# Substitutions in a nanobody modelled against a cupin barrel protein

A tyrosine, set among hydrophobic side chains on a face of β-strands, marked the site addressed here. The target was a Cupin 2 conserved barrel domain-containing protein from Gammaproteobacteria, and the binder was a 126-residue nanobody. All structures and binding effects below were computed, and none was measured.

Target sequence: MRRLLILSLFASLALAADLPDPLDAGWNGNAVCEKLHEDARQRVLRCVFPPGGGHVRHFHAAHFGYILEGGRMQITDARGTRVQSLTSGASWTSDGVAWHEVLNVGETTSSYLIVEPK

Starting nanobody: QVQLVESGGGLVQAGGSLRLSCAASGNISSNNIMGWYRQTPGSQRELVATIFRTGGNYAGNTNYVDSVKGRFTISGDNAKNTVYLQMSSLKPEDTAVYYCNLIQFKGSFRPSDSYWGQGTQVTVSS

Numbering runs sequentially along each chain, without an antibody numbering scheme. Residues belong to the binder unless assigned to the target. In the starting model, the tyrosine, target Tyr66, formed hydrogen bonds with the binder's framework Tyr37 and CDR3 Asn101. Each mutant was built from, and compared with, the best design up to that point, called the parent sequence.

## 1. Mutant F52R/S112D

Phe52 in CDR2 lay against target His37 and Val44, while Ser112 in CDR3 had no steady contact. The mutant's predicted interface was far worse than that of the parent sequence. No reliable pose emerged. A charged group may have suited the valine surface poorly, although the two substitutions were not separated.

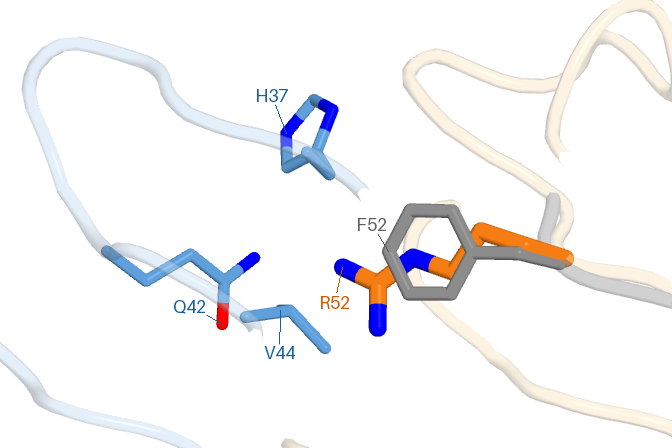
F52R laid onto the parent pose near target His37, Gln42 and Val44, with the old side chain gray, the new one orange and target residues blue. Here and below, any dashes link polar atoms that lie close in one sampled model; the text counts only contacts that most of the models share.

## 2. Mutant F52N/I103F/P111S

Besides Phe52, this mutant replaced two CDR3 residues: Ile103, which packed against target Tyr66, and Pro111, which grazed target Thr93. It was predicted to grip the target far less well, and its placement was uncertain. Asparagine offers little of phenylalanine's nonpolar surface, but either CDR3 substitution could also have contributed.

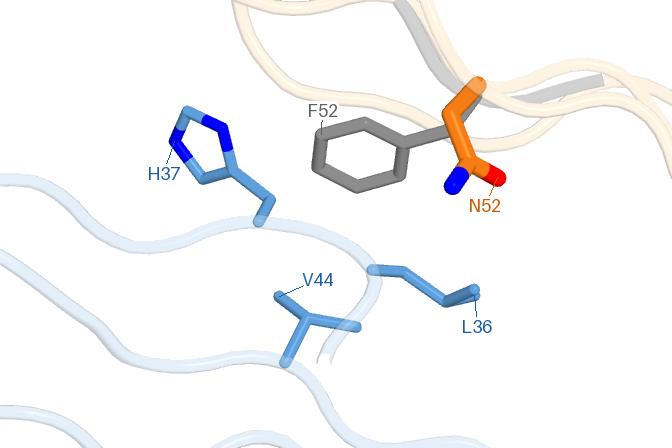
F52N laid onto the parent pose beside target Leu36, His37 and Val44.

## 3. Mutant F105L/S112A

Phe105 in CDR3 rested on target Phe64 and Val115, and Ser112 had no stable partner. The variant was expected to fall far short of the parent sequence in binding. Both substitutions were chemically mild, and without a dependable pose the loss remained unexplained.

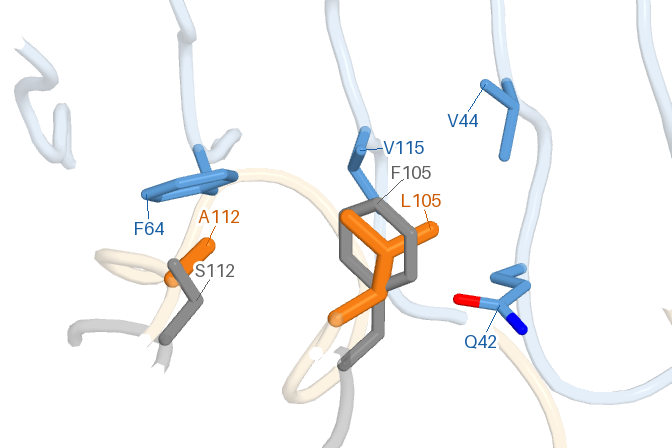
F105L/S112A laid onto the parent pose with target Gln42, Val44, Phe64 and Val115.

## 4. Mutant I33L/I103K

Ile33 in CDR1 contacted target Leu113, and Ile103 contacted target Tyr66. The computed interface was much poorer than the parent's, and the binder could not be placed with confidence. Burying a lysine charge beside the target's aromatic rings was a plausible cost, though I33L was not tested alone.

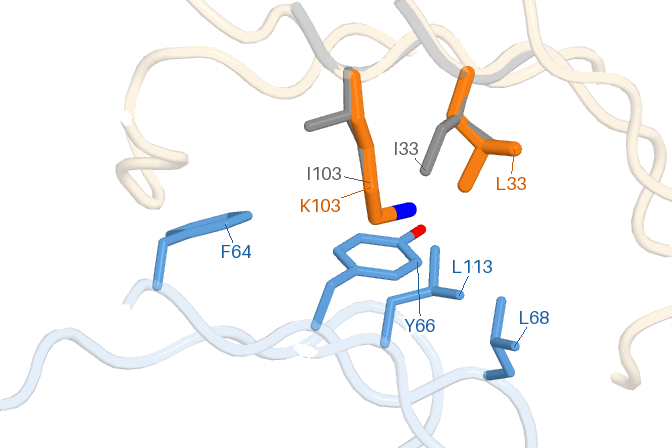
I33L/I103K laid onto the parent pose among target Phe64, Tyr66, Leu68 and Leu113.

## 5. Mutant N31G/F105Y/F109M

Asn31 in CDR1 only brushed target Asp39 and Gln42. In CDR3, Phe105 lay on target Phe64 and Val115, and Phe109 on target Ala62, His63, Thr93 and Pro117. The mutant's modelled grip was weaker, with no trustworthy pose. A hydroxyl at position 105 may have been unwelcome on a nonpolar patch.

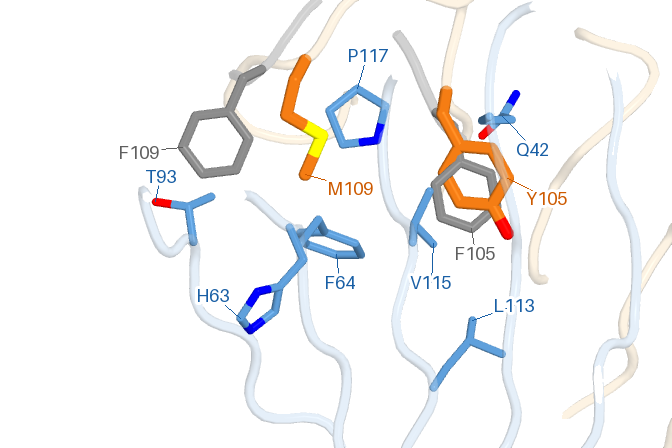
F105Y/F109M with target Gln42, His63, Phe64, Thr93, Leu113, Val115 and Pro117.

## 6. Mutant F105L/F109N/P111F

This mutant replaced the same two CDR3 phenylalanines, along with Pro111 at the edge of target Thr93. It was expected to bind less well than the parent sequence, which was again retained. The pose was unresolved, so lost packing could not be distinguished from a change in loop shape on removing the proline.

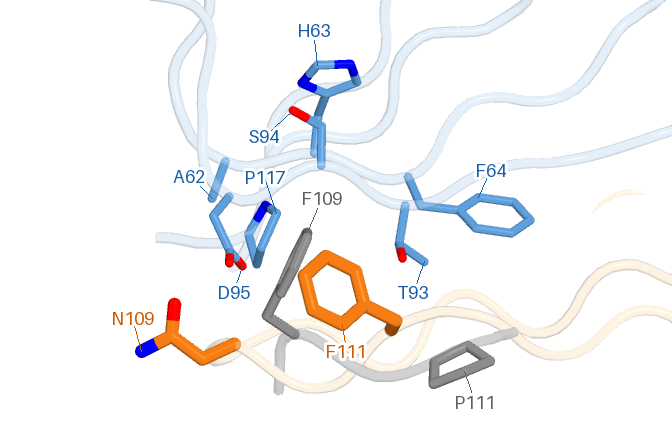
F109N/P111F near target Ala62, His63, Phe64, Thr93 and Pro117.

## 7. Mutant N31L/I33M/R110W

Asn31 had scarcely reached target Asp39 and Gln42, Ile33 lay on target Leu113, and Arg110 in CDR3 had no consistent contact. The predicted interface was far better, and this mutant became the parent sequence.

Leu31 packed against target His37 and Gln42. Met33 kept the contact with target Leu113, which Phe105 now also reached, while Trp110 found no steady partner. Leucine's added nonpolar coverage offered a likely explanation, although no substitution was isolated.

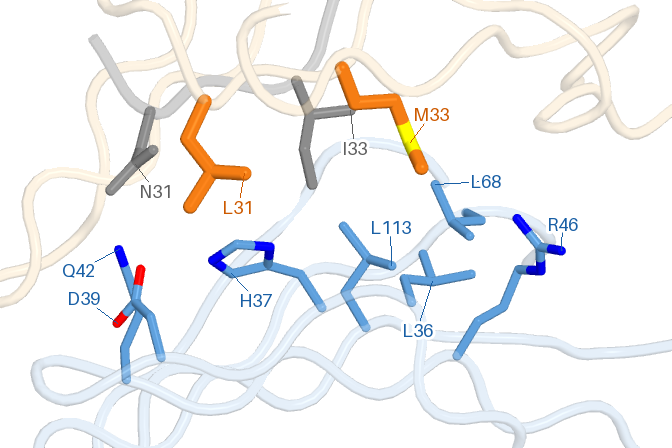
N31L/I33M with target Leu36, His37, Asp39, Gln42, Arg46, Leu68 and Leu113.

## 8. Mutant L31T/F109L

Leu31 spanned target His37 and Gln42, and Phe109 lay on target Ala62 and Pro117. With both replaced, the binder was predicted to hold the target less well. Thr31 reached only target His37, and Ser112 lost a contact it had acquired with target Phe64. Leu109 kept its predecessor's partners and added target His63, and Thr54 gained a hydrogen bond to target His37. These gains apparently did not offset the lost packing.

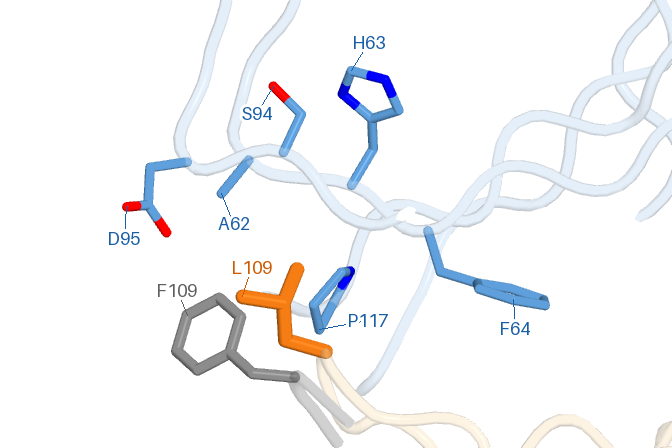
F109L near target Ala62, His63, Phe64 and Pro117.

## 9. Mutant F109Y/S112A

Phe109 touched target Ala62 and Pro117, and Ser112 touched target Phe64. The variant was expected to surpass the parent sequence in binding, and both substitutions were carried forward.

Ala112 stayed on target Phe64, where a methyl group may have suited the ring better than a hydroxyl. However, Tyr109 made no steady contact and Asn63 left target Arg46, so the contacts did not readily explain the gain. S112A had also appeared in mutant 3, with a different partner and parent.

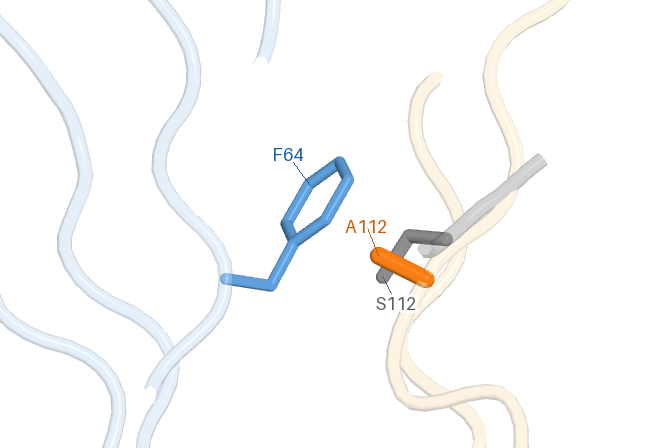
S112A beside target Phe64.

## 10. Mutant T50W/G107Q/P111F

Thr50 in CDR2 skimmed target Leu68. In CDR3, the Gly107 backbone formed a hydrogen bond with target Gln42, and Pro111 now lay on target Phe64. The computed interface was worse than the parent's.

Trp50 packed on target Leu36 and Arg46, Gln107 made packing and a backbone hydrogen bond with target Arg41, and Phe111 remained on target Phe64. Asn63 gained a hydrogen bond to target Arg46, but Phe105 lost its backbone bond to target Gln42. Replacing glycine and proline may have strained CDR3 despite the added contacts.

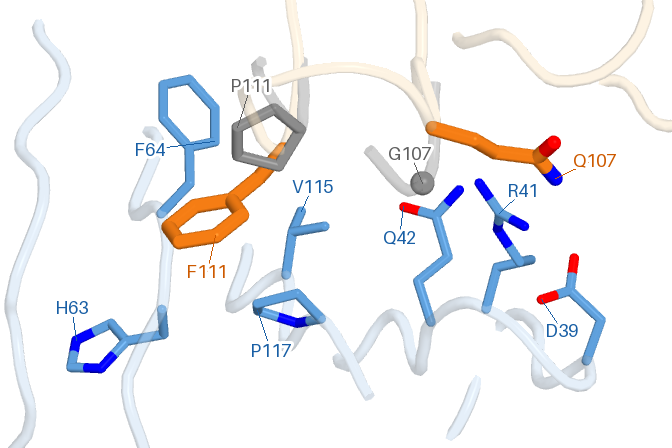
G107Q/P111F with target Arg41, Gln42, Phe64, Val115 and Pro117.

## 11. Mutant I103L/F105I/K106G

Ile103 lay on target Tyr66. Phe105 covered target Val44, Leu113 and Val115, with a backbone hydrogen bond to target Gln42, while neighboring Lys106 barely met target Arg41 and Gln42. The mutant was predicted to grip the target better and became the parent sequence.

Leu103 bridged target Phe64 and Tyr66, Ile105 sat on target Val44 and Val115, and Trp110 reached target Pro117. Gly106 only grazed target Gln42, to which residues 105 and 107 no longer formed backbone bonds. A better nonpolar fit, or removal of a positive charge near target Arg41, may have outweighed those losses.

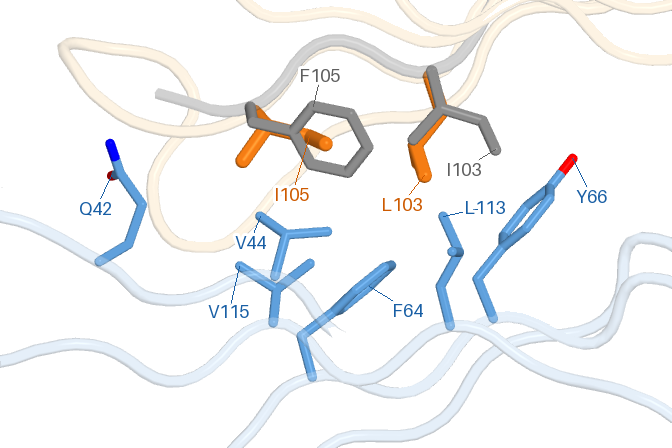
I103L/F105I with target Gln42, Val44, Phe64, Tyr66, Leu113 and Val115.

## 12. Mutant L31H/G106N

Leu31 contacted target His37 and Gln42, and Gly106 lay at the fringe of the latter. Expected binding fell far below that of the parent sequence. His31 kept only target His37, Asn106 added no real contact, and Asn63 returned to target Arg46. Reduced coverage at position 31 or lost glycine flexibility could have been responsible.

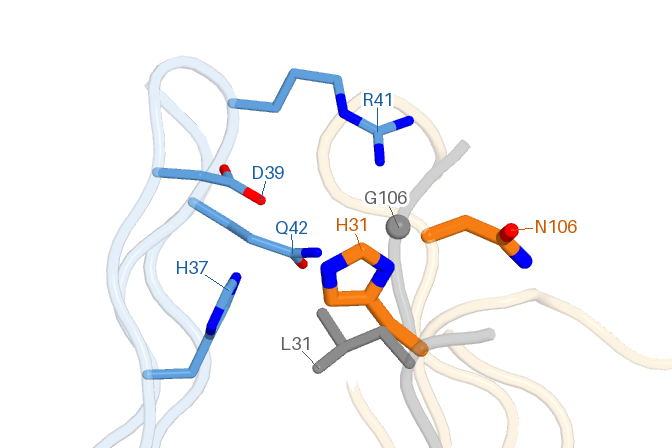
L31H/G106N near target His37, Asp39, Arg41 and Gln42.

## 13. Mutant L31V/L103F

Leu31 lay across target His37 and Gln42, and Leu103 across target Phe64 and Tyr66. The predicted interface was far poorer. Val31 lost target Gln42, whereas Phe103 kept both aromatic partners and extended to target Leu113 and Val115. Tyr37 regained its hydrogen bond to target Tyr66, and Trp110 met target Phe64. The extra contacts may have reflected crowding, and valine may have been too short.

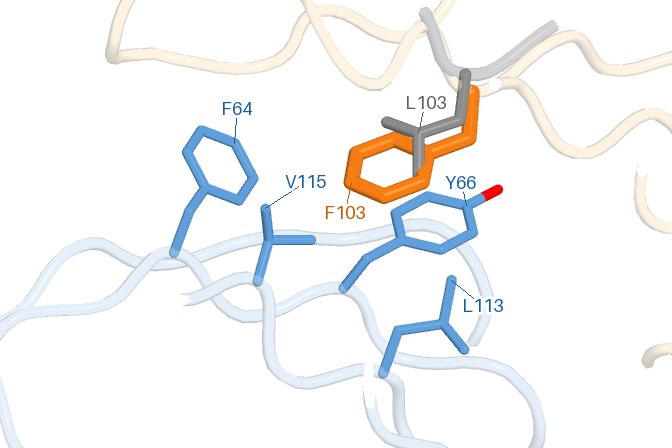
L103F among target Phe64, Tyr66, Leu113 and Val115.

## 14. Mutant L31Y/T54L/P111L

Leu31 and the CDR2 residue Thr54 both touched target His37, with Leu31 also reaching target Gln42. Pro111 rested on target Phe64. The modelled grip was much weaker. Tyr31 and Leu54 contacted only target His37, Leu111 merely brushed target Thr93, and Phe52 lost target Val44. Two larger side chains around the histidine may have displaced Phe52, compounding the loss of proline packing.

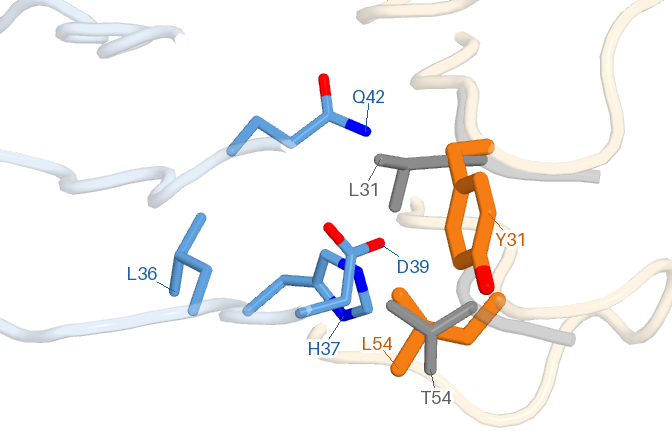
L31Y/T54L with target Leu36, His37, Asp39 and Gln42.

## 15. Mutant L103Y/A112T/S114T

Leu103 packed on target Phe64 and Tyr66, Ala112 on target Phe64, and Ser114 in CDR3 only lightly on target Tyr66. The variant was expected to trail the parent sequence by a wide margin.

The pose shifted. Tyr103 moved to target Ala90, Thr112 barely reached target residues 84–86, and Thr114 formed hydrogen bonds with the backbone of target Ser85 and packed on target Thr87. Met33, Tyr37 and Leu47 lost target Leu113, Ser88 and Glu69, respectively. The bulkier, more polar side chains probably fitted poorly against the aromatic pair.

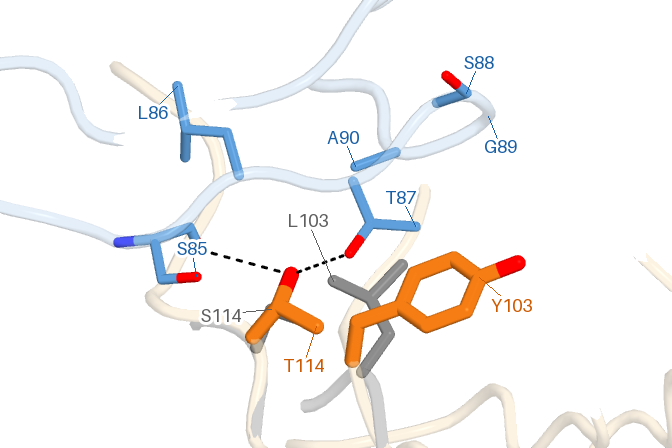
L103Y/S114T near target Ser85, Leu86, Thr87 and Ala90, with the old binder laid onto the new pose.

## 16. Mutant F52M/N101I/L103Y

Phe52 covered target Leu36, His37 and Val44, Asn101 formed a hydrogen bond with target Tyr66, and Leu103 lay on target Phe64 and Tyr66. The computed interface was far worse. The binder adopted a different pose, with Met52 on target Asn28, Tyr103 on target Pro50 and Ile101 just touching target Pro51. Isoleucine could not supply the side-chain hydrogen bond, and altering three central contacts together probably undermined the original arrangement.

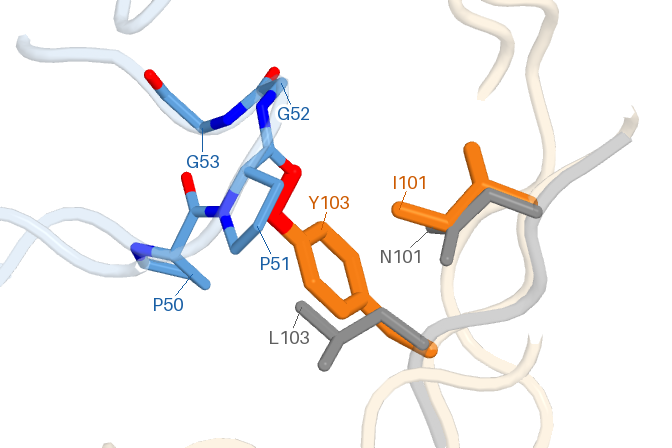
N101I/L103Y near target Pro50, Pro51, Gly52 and Gly53, with the old binder laid onto the new pose.

## 17. Mutant L103F/I105V

Leu103 sat on target Phe64 and Tyr66, and Ile105 on target Val44 and Val115. The mutant was predicted to hold the target far less firmly. Phe103 again spread to target Leu113 and Val115, while Val105, one carbon smaller than isoleucine, lost target Val44. The larger ring apparently did not compensate and may itself have been a poor fit.

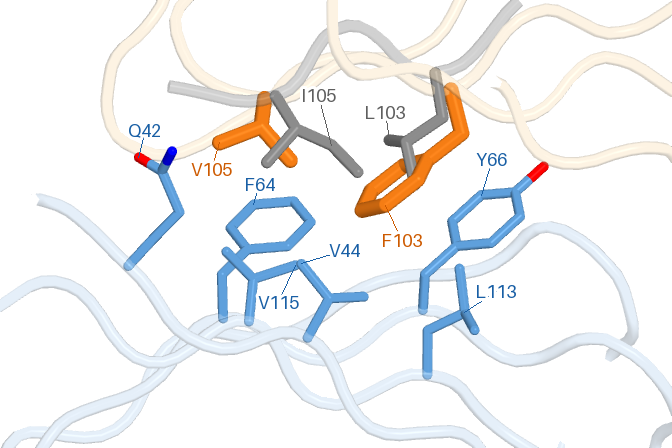
L103F/I105V with target Gln42, Val44, Phe64, Tyr66, Leu113 and Val115.

## 18. Mutant L31I/L103F/A112D

Leu31 contacted target His37 and Gln42, Leu103 target Phe64 and Tyr66, and Ala112 target Phe64. The variant was expected to fall short of the parent sequence in binding.

Ile31 missed target Gln42, suggesting that leucine's shape mattered as well as its hydrophobicity. Phe103 added target Leu113 and Trp110 met target Phe64, but framework Trp116 lost target Gly89. Asp112 made no steady contact, consistent with a carboxylate being disfavored against an aromatic face.

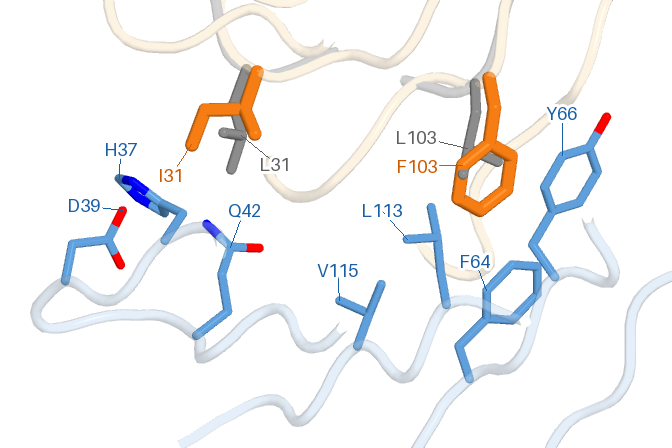
L31I/L103F with target His37, Gln42, Phe64, Tyr66, Leu113 and Val115.

## Final design and preferences of the target

Mutant 11 was the best design overall, carrying N31L/I33M/I103L/F105I/K106G/F109Y/R110W/S112A. Its interface was modelled with confidence, and its predicted binding was far better than that of the starting nanobody.

Final nanobody: QVQLVESGGGLVQAGGSLRLSCAASGNISSLNMMGWYRQTPGSQRELVATIFRTGGNYAGNTNYVDSVKGRFTISGDNAKNTVYLQMSSLKPEDTAVYYCNLLQIGGSYWPADSYWGQGTQVTVSS

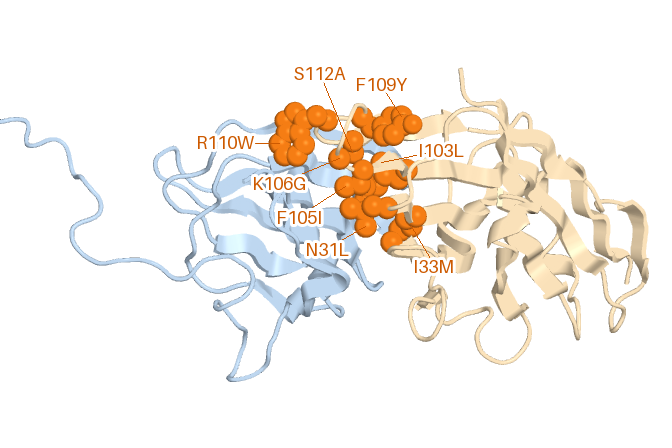
The final complex, with the target pale blue, the binder pale orange and side chains that differ from the start as orange spheres.

The predictions favored closely fitting, mostly nonpolar side chains across the target's strands. At the aromatic pair, target Phe64 and Tyr66, they favored Leu103 spanning both rings, Asn101 as a hydrogen-bond partner for the tyrosine, and compact Pro111 and Ala112 against the phenylalanine. Ile105 covered target Val44 and Val115, Met33 covered target Leu113, and Trp110 reached target Pro117.

Around target His37, the favored arrangement was an aromatic Phe52, which also lay on target Leu36 and Val44, together with Thr54 and Leu31. Of the residues tried at position 31, only leucine was seen to pack on both target His37 and Gln42. The framework completed the interface, with Tyr37 and the Arg45 backbone at target Ser88, Leu47 on target Leu68 and Glu69, and Trp116 on target Gly89.

The predictions disfavored mutants that put an aromatic ring or lysine at position 103, aspartate at 112 or valine at 105, and those that replaced Leu31, Phe52 or Pro111. Because substitutions always came in groups, each preference remained an inference. Additional contacts and hydrogen bonds often accompanied poorer predicted binding, so the models favored a good fit on these hydrophobic patches over simply touching more of the target.